Swaps in a nanobody designed against a Nocardioides DUF1905 protein

The starting design was a 119-residue nanobody (VHH) set against a DUF1905 domain-containing protein from Nocardioides, whose sequence here may be a single domain. All structures and changes in binding described below were predicted by computation, not observed in experiments.

Target: MESAAAGGEPDGGGTWEFEAEPWPYETGSWVFVTLPEDVDEEVRLLSGPRRGFGSVRVEVSCGSSTWSTSVFPSADGFVLPLKAAVRRAELLEVGSPARFTLRLL

Starting nanobody: EVQLLESGGGLVQPGGSLRLSCAASGRTSGIYLMAWFRQAPGKERELVSEINILGVPNYADSVKGRFTISRDNSKNTLYLQMNSLKPEDTAVYYCNALSETDIRDVAYWGQGTLVTVSS

Computed backbone of the complex, before any changes:
């Protein structure tokens, strides 16, 4: 039998590490990263009981910062908002890839 | 603090229309998701529709094609246009907003507005 492809951590409902590039929305009022396709698909699968409704609550780490937020649906998949305080603390810049760890809550 | 005030509920015949409004006031800049929930007598509160900061709406299957959620950012007001109303849409409708903070998200709720669909 074919096994499901390995992916996220089984512990706690899923944890992922990925690299993504911040991009601005509405002239920088909000800044996001887009979840890579494989992470996006696994988040959709593991949040299954909530399928059909938009946002999924997550805990995110970047550098020394950890915060809770939600990922939102968009035309290109789930997007993750980057708080201004986190961007300042971790020196996150539009167009410069950064590494994130994301855990389902 | 954020305060949410719903209006627009009432009594309507099957097939009719209503437009619900939810005015948000206070510290609204952190709001990233707004939603309508409803609760019929004897049932659990259920999500009807939501709209995120990117303007992407989502709907419960039972209301798709009949209800339209929208948001007027200049007035900090959320709307629900309800068309082709059915008796099963009878419920108290609640406005909900999720706002981010430095530690955790905070949920705010309105007091609700009653919609009754009856001949």
């Amino acid at each position: 039998m074919e096994s499901a492809a390995a992916g996220g951590e089984p512990d706690g409902g899923g944890t992922w590490e990925f690299e993504a590039e911040p991009w601005p929305y509405e002239t920088g009022s909000w800044v996001f990263v887009t979840l890579p396709e494989d992470v996006d698909e696994e988040v959709r699968l593991l949040s299954g009981p909530r399928r059909g409704f938009g946002s999924v609550r997550v805990e995110v780490s970047c550098g020394s910062s950890t915060w809770s937020t939600s990922v939102f649906p968009s035309a290109d998949g789930f997007v993750l908002p980057l708080k201004a305080a986190v961007r300042r603390a971790e020196l996150l810049e539009v167009g410069s890839p950064a590494r994130f760890t994301l855990r389902l809550l | 603090e954020v305060q949410l005030l719903e209006s627009g509920g009432g009594l309507v015949q099957p097939g009719g229309s209503l437009r619900l409004s939810c005015a948000a006031s206070g510290r609204t800049s952190g709001i990233y998701l707004m939603a309508w929930f409803r609760q019929a007598p004897g049932k659990e509160r259920e999500l009807v529709s939501e709209i995120n900061i990117l303007g992407v709406p989502n709907y419960a299957d039972s209301v798709k094609g009949r209800f339209t959620i929208s948001r007027d950012n200049s007035k900090n007001t959320l709307y629900l246009q309800m068309n082709s109303l059915k008796p099963e849409d009878t419920a108290v409708y609640y406005c909900n907003a999720l706002s981010e903070t430095d530690i955790r998200d905070v949920a705010y709720w309105g007091q609700g507005t009653l919609v009754t669909v009856s001949s």

Residues are numbered sequentially along each chain, not by an antibody scheme. The nanobody sat with its CDR2 against a largely aromatic surface on the target's strands. Binder I53 packed on target W30, F32 and F72, binder L54 lay against target Y25, F32 and V79, and binder N52 hydrogen-bonded to the backbone of target P73. From CDR1, Y32 rested on target S70 and F72. Target F53, in a loop, was met by the binder's framework L47 and CDR2 residues E50 and N58.

CDR3 faced more polar ground. Binder E100 packed on target K83, the backbone of binder T101 hydrogen-bonded to that lysine, and binder D105 formed a salt bridge with target R57. Each trial made one swap in the nanobody and was compared with the reference, meaning the best design up to that point.

Trial 1. S29V, in CDR1, came out behind the starting design in the prediction. The serine had only grazed target W30, and with valine the nanobody could not be placed reliably on the target. So faint a contact does not explain the result, though a branched, nonpolar side chain may have suited the loop's shape less well.

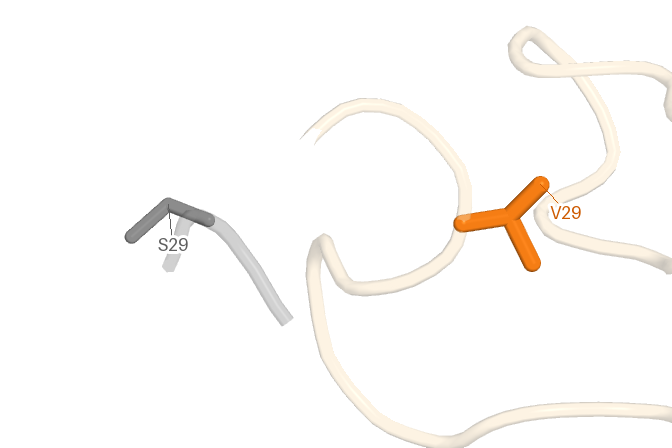
Binder swap S29V with the variant laid onto the earlier design's pose and no target residue near enough to draw; close-ups show the old side chain in gray, the new one in orange and target residues in blue. Throughout, dashed lines are the polar contacts of just the one model drawn; the text follows the consensus of the predictions, so the two can differ.

Trial 2. T101D, in CDR3, left predicted binding about the same. The threonine's backbone had hydrogen-bonded to target K83, whereas the aspartate made no consistent contact with the target. A negative charge near a lysine might seem promising, but no salt bridge appeared. The starting design remained the reference.

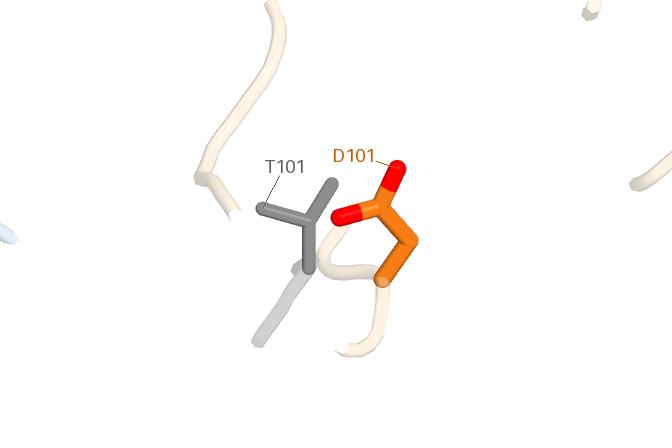
Binder swap T101D with the old binder laid onto the new pose and no target residue near enough to draw.

Trial 3. E100M, in CDR3, brought a large predicted gain. The glutamate had packed only on target K83. Methionine kept that contact and also reached target W30 and P81, both on strands. Elsewhere, binder Y32 gained packing on target W30, L54 on target F72 and V56 on target P73. Despite the lysine, this site probably acted as a hydrophobic one, with an indole, a proline ring and the lysine's carbon chain all suiting a flexible, nonpolar side chain. The M100 design became the reference.

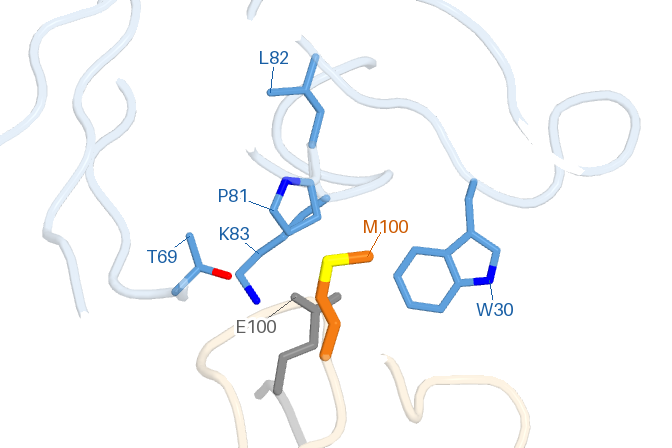
Binder swap E100M with target W30, T69, P81, L82 and K83.

Trial 4. With L54Y, in CDR2, predicted binding was far weaker. In the reference, the leucine packed on target Y25, F32, F72 and S74, while the tyrosine variant had no dependable pose. Aromatic neighbors did not guarantee a home for tyrosine, whose bulk or polar hydroxyl may have been hard to accommodate.

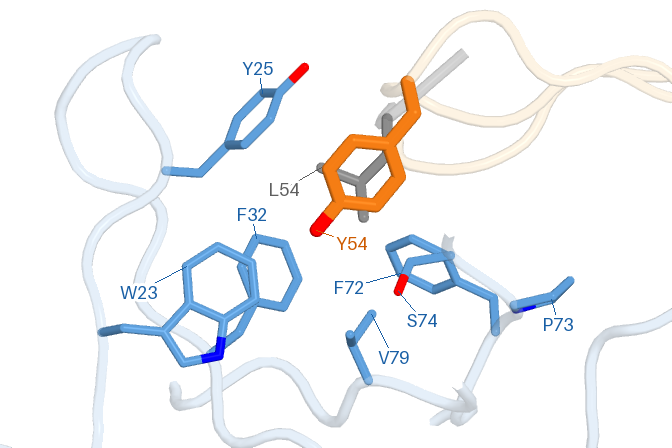
Binder swap L54Y with target W23, Y25, F32, F72, P73, S74 and V79.

Trial 5. L54F was level with the reference by the score. Phenylalanine kept the leucine's contacts and added target W23 and V79, but the wider packing brought no advantage, and leucine stayed. Since phenylalanine and tyrosine differ only by a hydroxyl, that group, more than the ring, was the likely trouble in the previous trial.

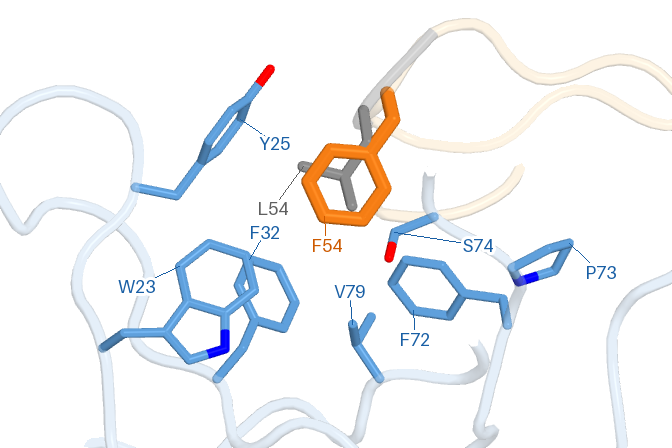
Binder swap L54F with target W23, Y25, F32, F72, P73, S74 and V79.

Trial 6. N52L, in CDR2, was strongly disfavored by the calculation. The asparagine had both packed on target F72 and hydrogen-bonded to the backbone of target P73. With leucine, the position of the nanobody became uncertain. Leucine is similar in size but cannot hydrogen-bond through its side chain, which suggests that the amide helped fix CDR2 in place.

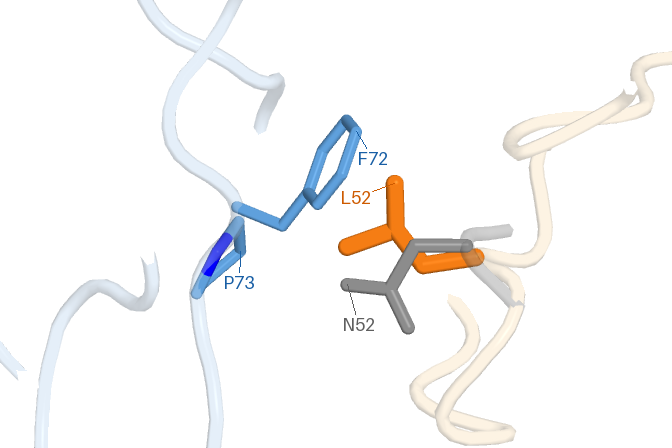
Binder swap N52L with target F72 and P73.

Trial 7. Y32E, in CDR1, caused a large predicted loss. The tyrosine had packed on target W30, S70 and F72 and hydrogen-bonded to S70. Glutamate still met W30 and F72 but lost its hold on S70. Binder V56 also left target P73, and binder D105 lost both its packing and its hydrogen bond with target T69. A charge between aromatic rings was probably a poor substitute for a ring, and the disturbance reached the other CDRs.

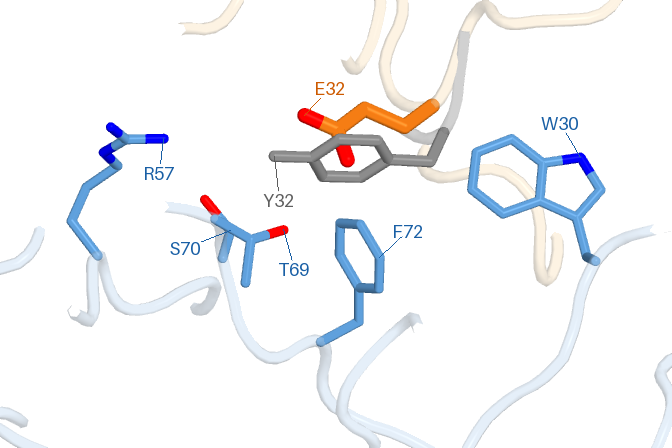
Binder swap Y32E with target W30, R57, T69, S70 and F72.

Trial 8. I31R, in CDR1, fell far behind in the prediction. The isoleucine had made only marginal contact with target W30, yet the arginine variant yielded no trustworthy placement. The contacts do not account for so large an effect. Isoleucine may have supported the loop that presents binder Y32, or a positive charge may have been unwelcome here.

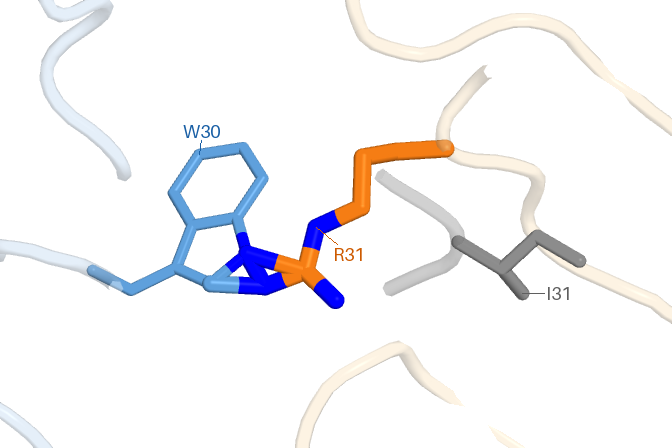
Binder swap I31R with target W30.

Trial 9. D102K, in CDR3, was inferior by the score. The aspartate had packed on target A85, in a helix, while the lysine lost that contact and merely brushed target K83. With target K83 and R88 both in this region, reversing the charge plausibly turned attraction into repulsion.

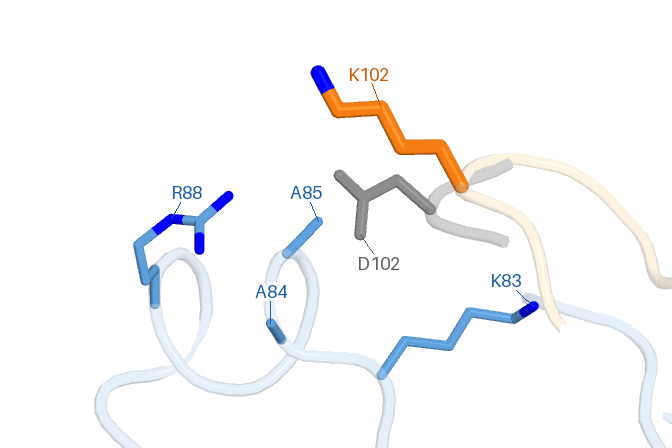
Binder swap D102K with target K83, A84, A85 and R88.

Trial 10. M100S weakened predicted binding. Serine made a hydrogen bond to target K83 but gave up the methionine's packing on target W30, P81 and K83. Together with the original glutamate, this suggested that filling the nonpolar space mattered more at this position than offering the lysine a polar partner. Methionine was kept.

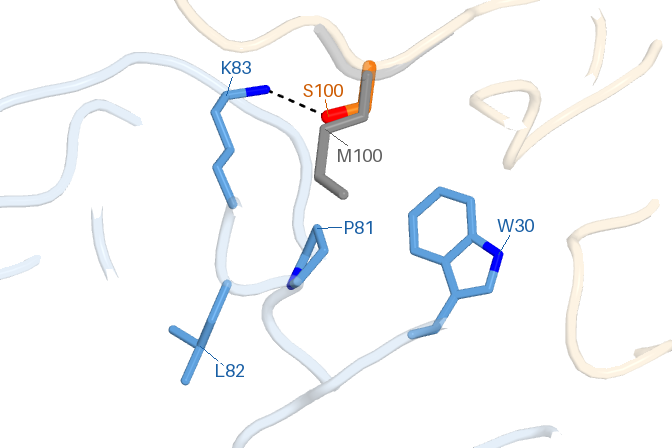
Binder swap M100S with target W30, P81, L82 and K83.

Trial 11. R104E, in CDR3, came out ahead in the prediction. The arginine had been only in glancing contact with target K83, and the glutamate was just as lightly placed against target S68 and K83. No new bond explained the gain. A reasonable inference is that a negative charge suited the surroundings of target K83 and R57 better than a positive one, even at a distance. E104 joined M100 in the new reference.

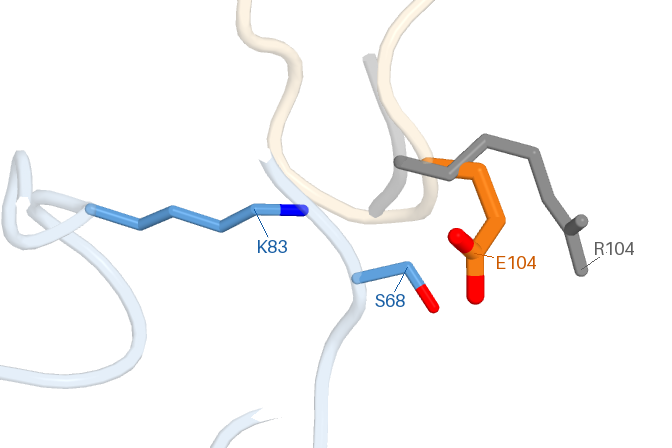
Binder swap R104E with target S68 and K83.

Trial 12. Y32S was disfavored by the calculation. In this reference the tyrosine hydrogen-bonded to target R57 as well as S70, besides packing on target W30, S70 and F72. Serine retained only the packing on W30 and F72. Binder L33 gained contact with target F72 and binder N58 with target G54, but binder I53 and L54 both came away from F72, and I53 lost a backbone hydrogen bond to target Y25. Serine's hydroxyl apparently sat on too short a side chain to do the tyrosine's job.

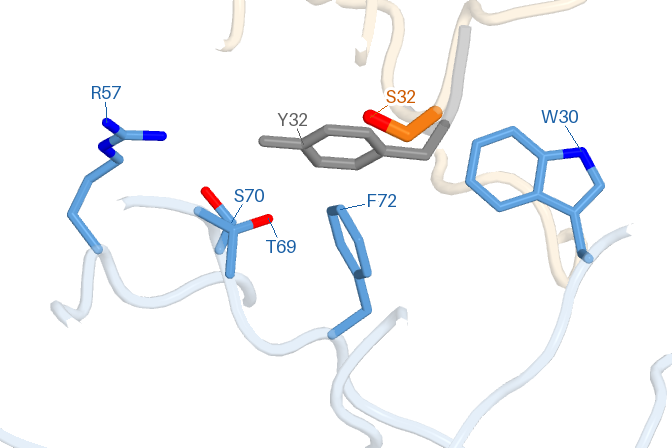
Binder swap Y32S with target W30, R57, T69, S70 and F72.

Trial 13. N58Q, in CDR2, made no appreciable difference to the score. The longer amide still packed on target F53 and also reached target G54 in the same loop. As with phenylalanine at binder position 54, added contact did not amount to a predicted gain, and the reference was unchanged.

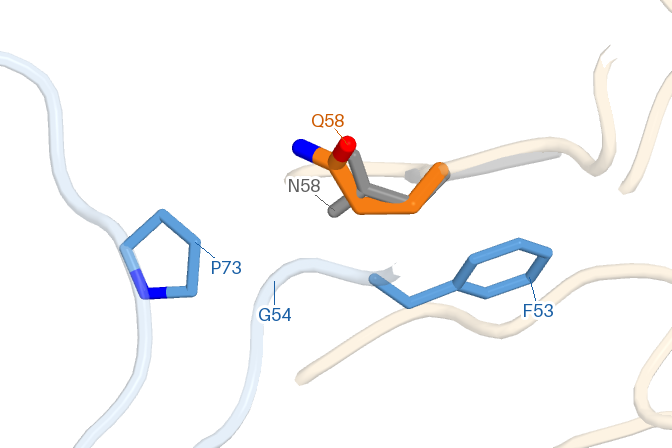
Binder swap N58Q with target F53, G54 and P73.

Trial 14. Predicted binding was weaker with Y32M. Methionine packed on target W30 and F72 but lost the packing on target S70 and the hydrogen bonds to target R57 and S70. Binder L33 picked up target F72, L47 reached target G52, and E50 bonded to the backbone of target F53. Meanwhile binder I53 and L54 left F72, and L54 also left target S74. Hydrophobic bulk alone seemed insufficient at a position where tyrosine supplied both a flat ring and a polar tip.

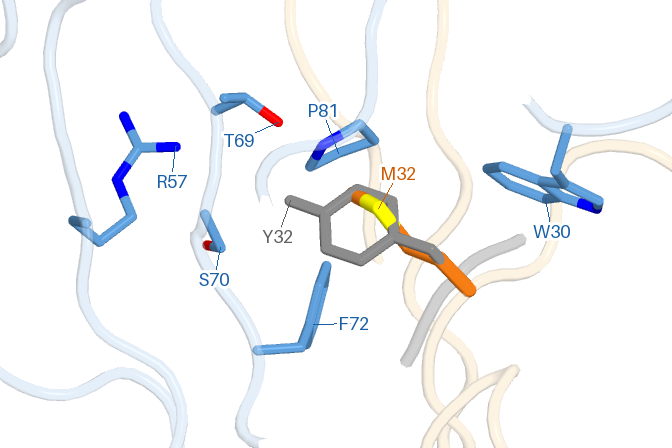
Binder swap Y32M with target W30, R57, T69, S70, F72 and P81.

Trial 15. Y32R was far inferior by the score. Arginine kept the packing on target W30 and a hydrogen bond to target S70, but no longer packed on S70 or F72 or bonded to target R57. Binder D105 lost its salt bridge with R57 and its hydrogen bond to target T69, and binder E50 lost its bond to the backbone of target S55. Repulsion from R57 may have contributed. However, glutamate had also brought a large loss, so a charge of either sign seemed costlier here than a neutral replacement.

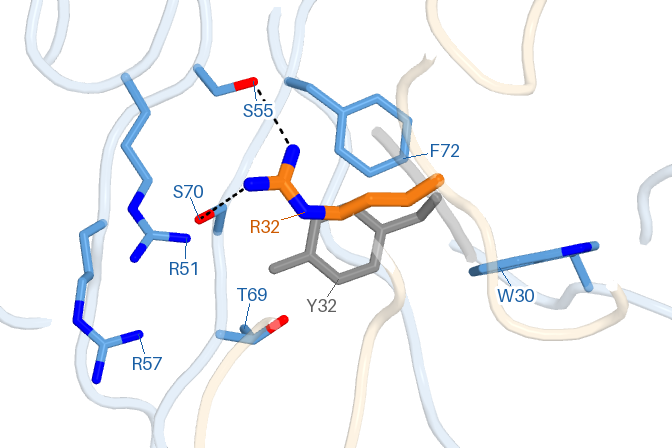
Binder swap Y32R with target W30, R51, S55, R57, T69, S70 and F72.

Trial 16. N58S gave stronger predicted binding. Serine packed on target F53 just as asparagine had, and the changes in contact lay elsewhere. Binder E50 shifted its packing from target F53 to G54, and binder Y32 gained a hydrogen bond to the backbone of target S70. The smaller side chain may have let the nanobody settle better against this loop, an opportunity that the longer glutamine would not have offered. S58 was carried forward with M100 and E104 as the reference.

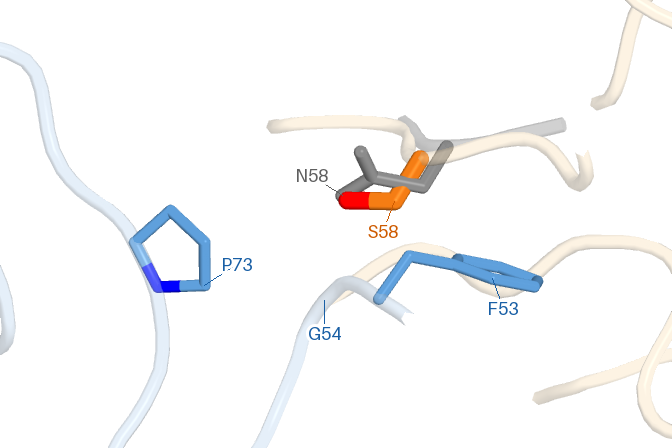
Binder swap N58S with target F53, G54 and P73.

Trial 17. L33E, in CDR1, resulted in a predicted loss. The leucine had scarcely reached target S55, and the glutamate formed a hydrogen bond to it. However, binder E50 lost its own hydrogen bond to S55 and its packing on target G54, bonding to the backbone of G54 instead. Binder Y32 also lost its bond to the backbone of target S70. The new glutamate probably competed with E50 for the same serine, so leucine was retained.

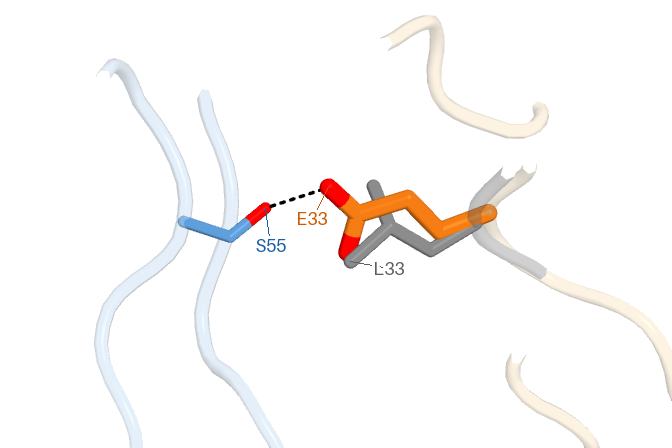
Binder swap L33E with target S55.

The best design overall was the one from trial 16, carrying N58S, E100M and R104E. It came out far ahead of the starting design in the prediction, and its interface was modelled with confidence.

Final nanobody: EVQLLESGGGLVQPGGSLRLSCAASGRTSGIYLMAWFRQAPGKERELVSEINILGVPSYADSVKGRFTISRDNSKNTLYLQMNSLKPEDTAVYYCNALSMTDIEDVAYWGQGTLVTVSS

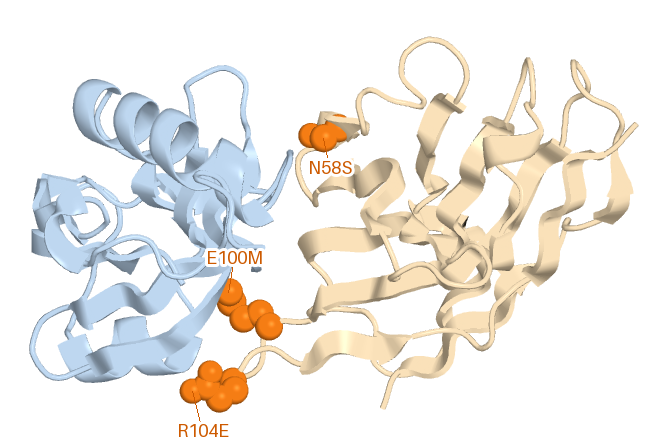
The whole final complex, with the target in pale blue, the binder in pale orange and the side chains that differ from the start as orange spheres.

For this target, the predictions favored close cover of the aromatic surface around its W30 and F72. Binder position 32 did best with tyrosine, whose ring packed there while its hydroxyl could reach target R57 and S70. Position 100 favored a long, nonpolar side chain spanning target W30, P81 and K83. In CDR2, the calculation preferred asparagine to leucine at 52, next to the backbone of target P73, and accepted leucine or phenylalanine at 54. Serine was favored at binder 58, beside target F53. Binder I53 and E50, never swapped, held the aromatic surface and the target's G54 and S55 respectively.

Toward the target's basic residues, the predictions favored an acidic CDR3. In the final model, binder D102 paired with target R88 and D105 with target R57, E104 added negative charge nearby, and the backbones of T101 and I103 bonded to target K83. They disfavored lysine or arginine at the binder positions tested (31, 32, 102 and 104), glutamate at 32 or 33, tyrosine at 54 and valine at 29. A new hydrogen bond was no guarantee of a predicted gain when it displaced existing contacts, and CDR1 residues that hardly met the target were still costly to change.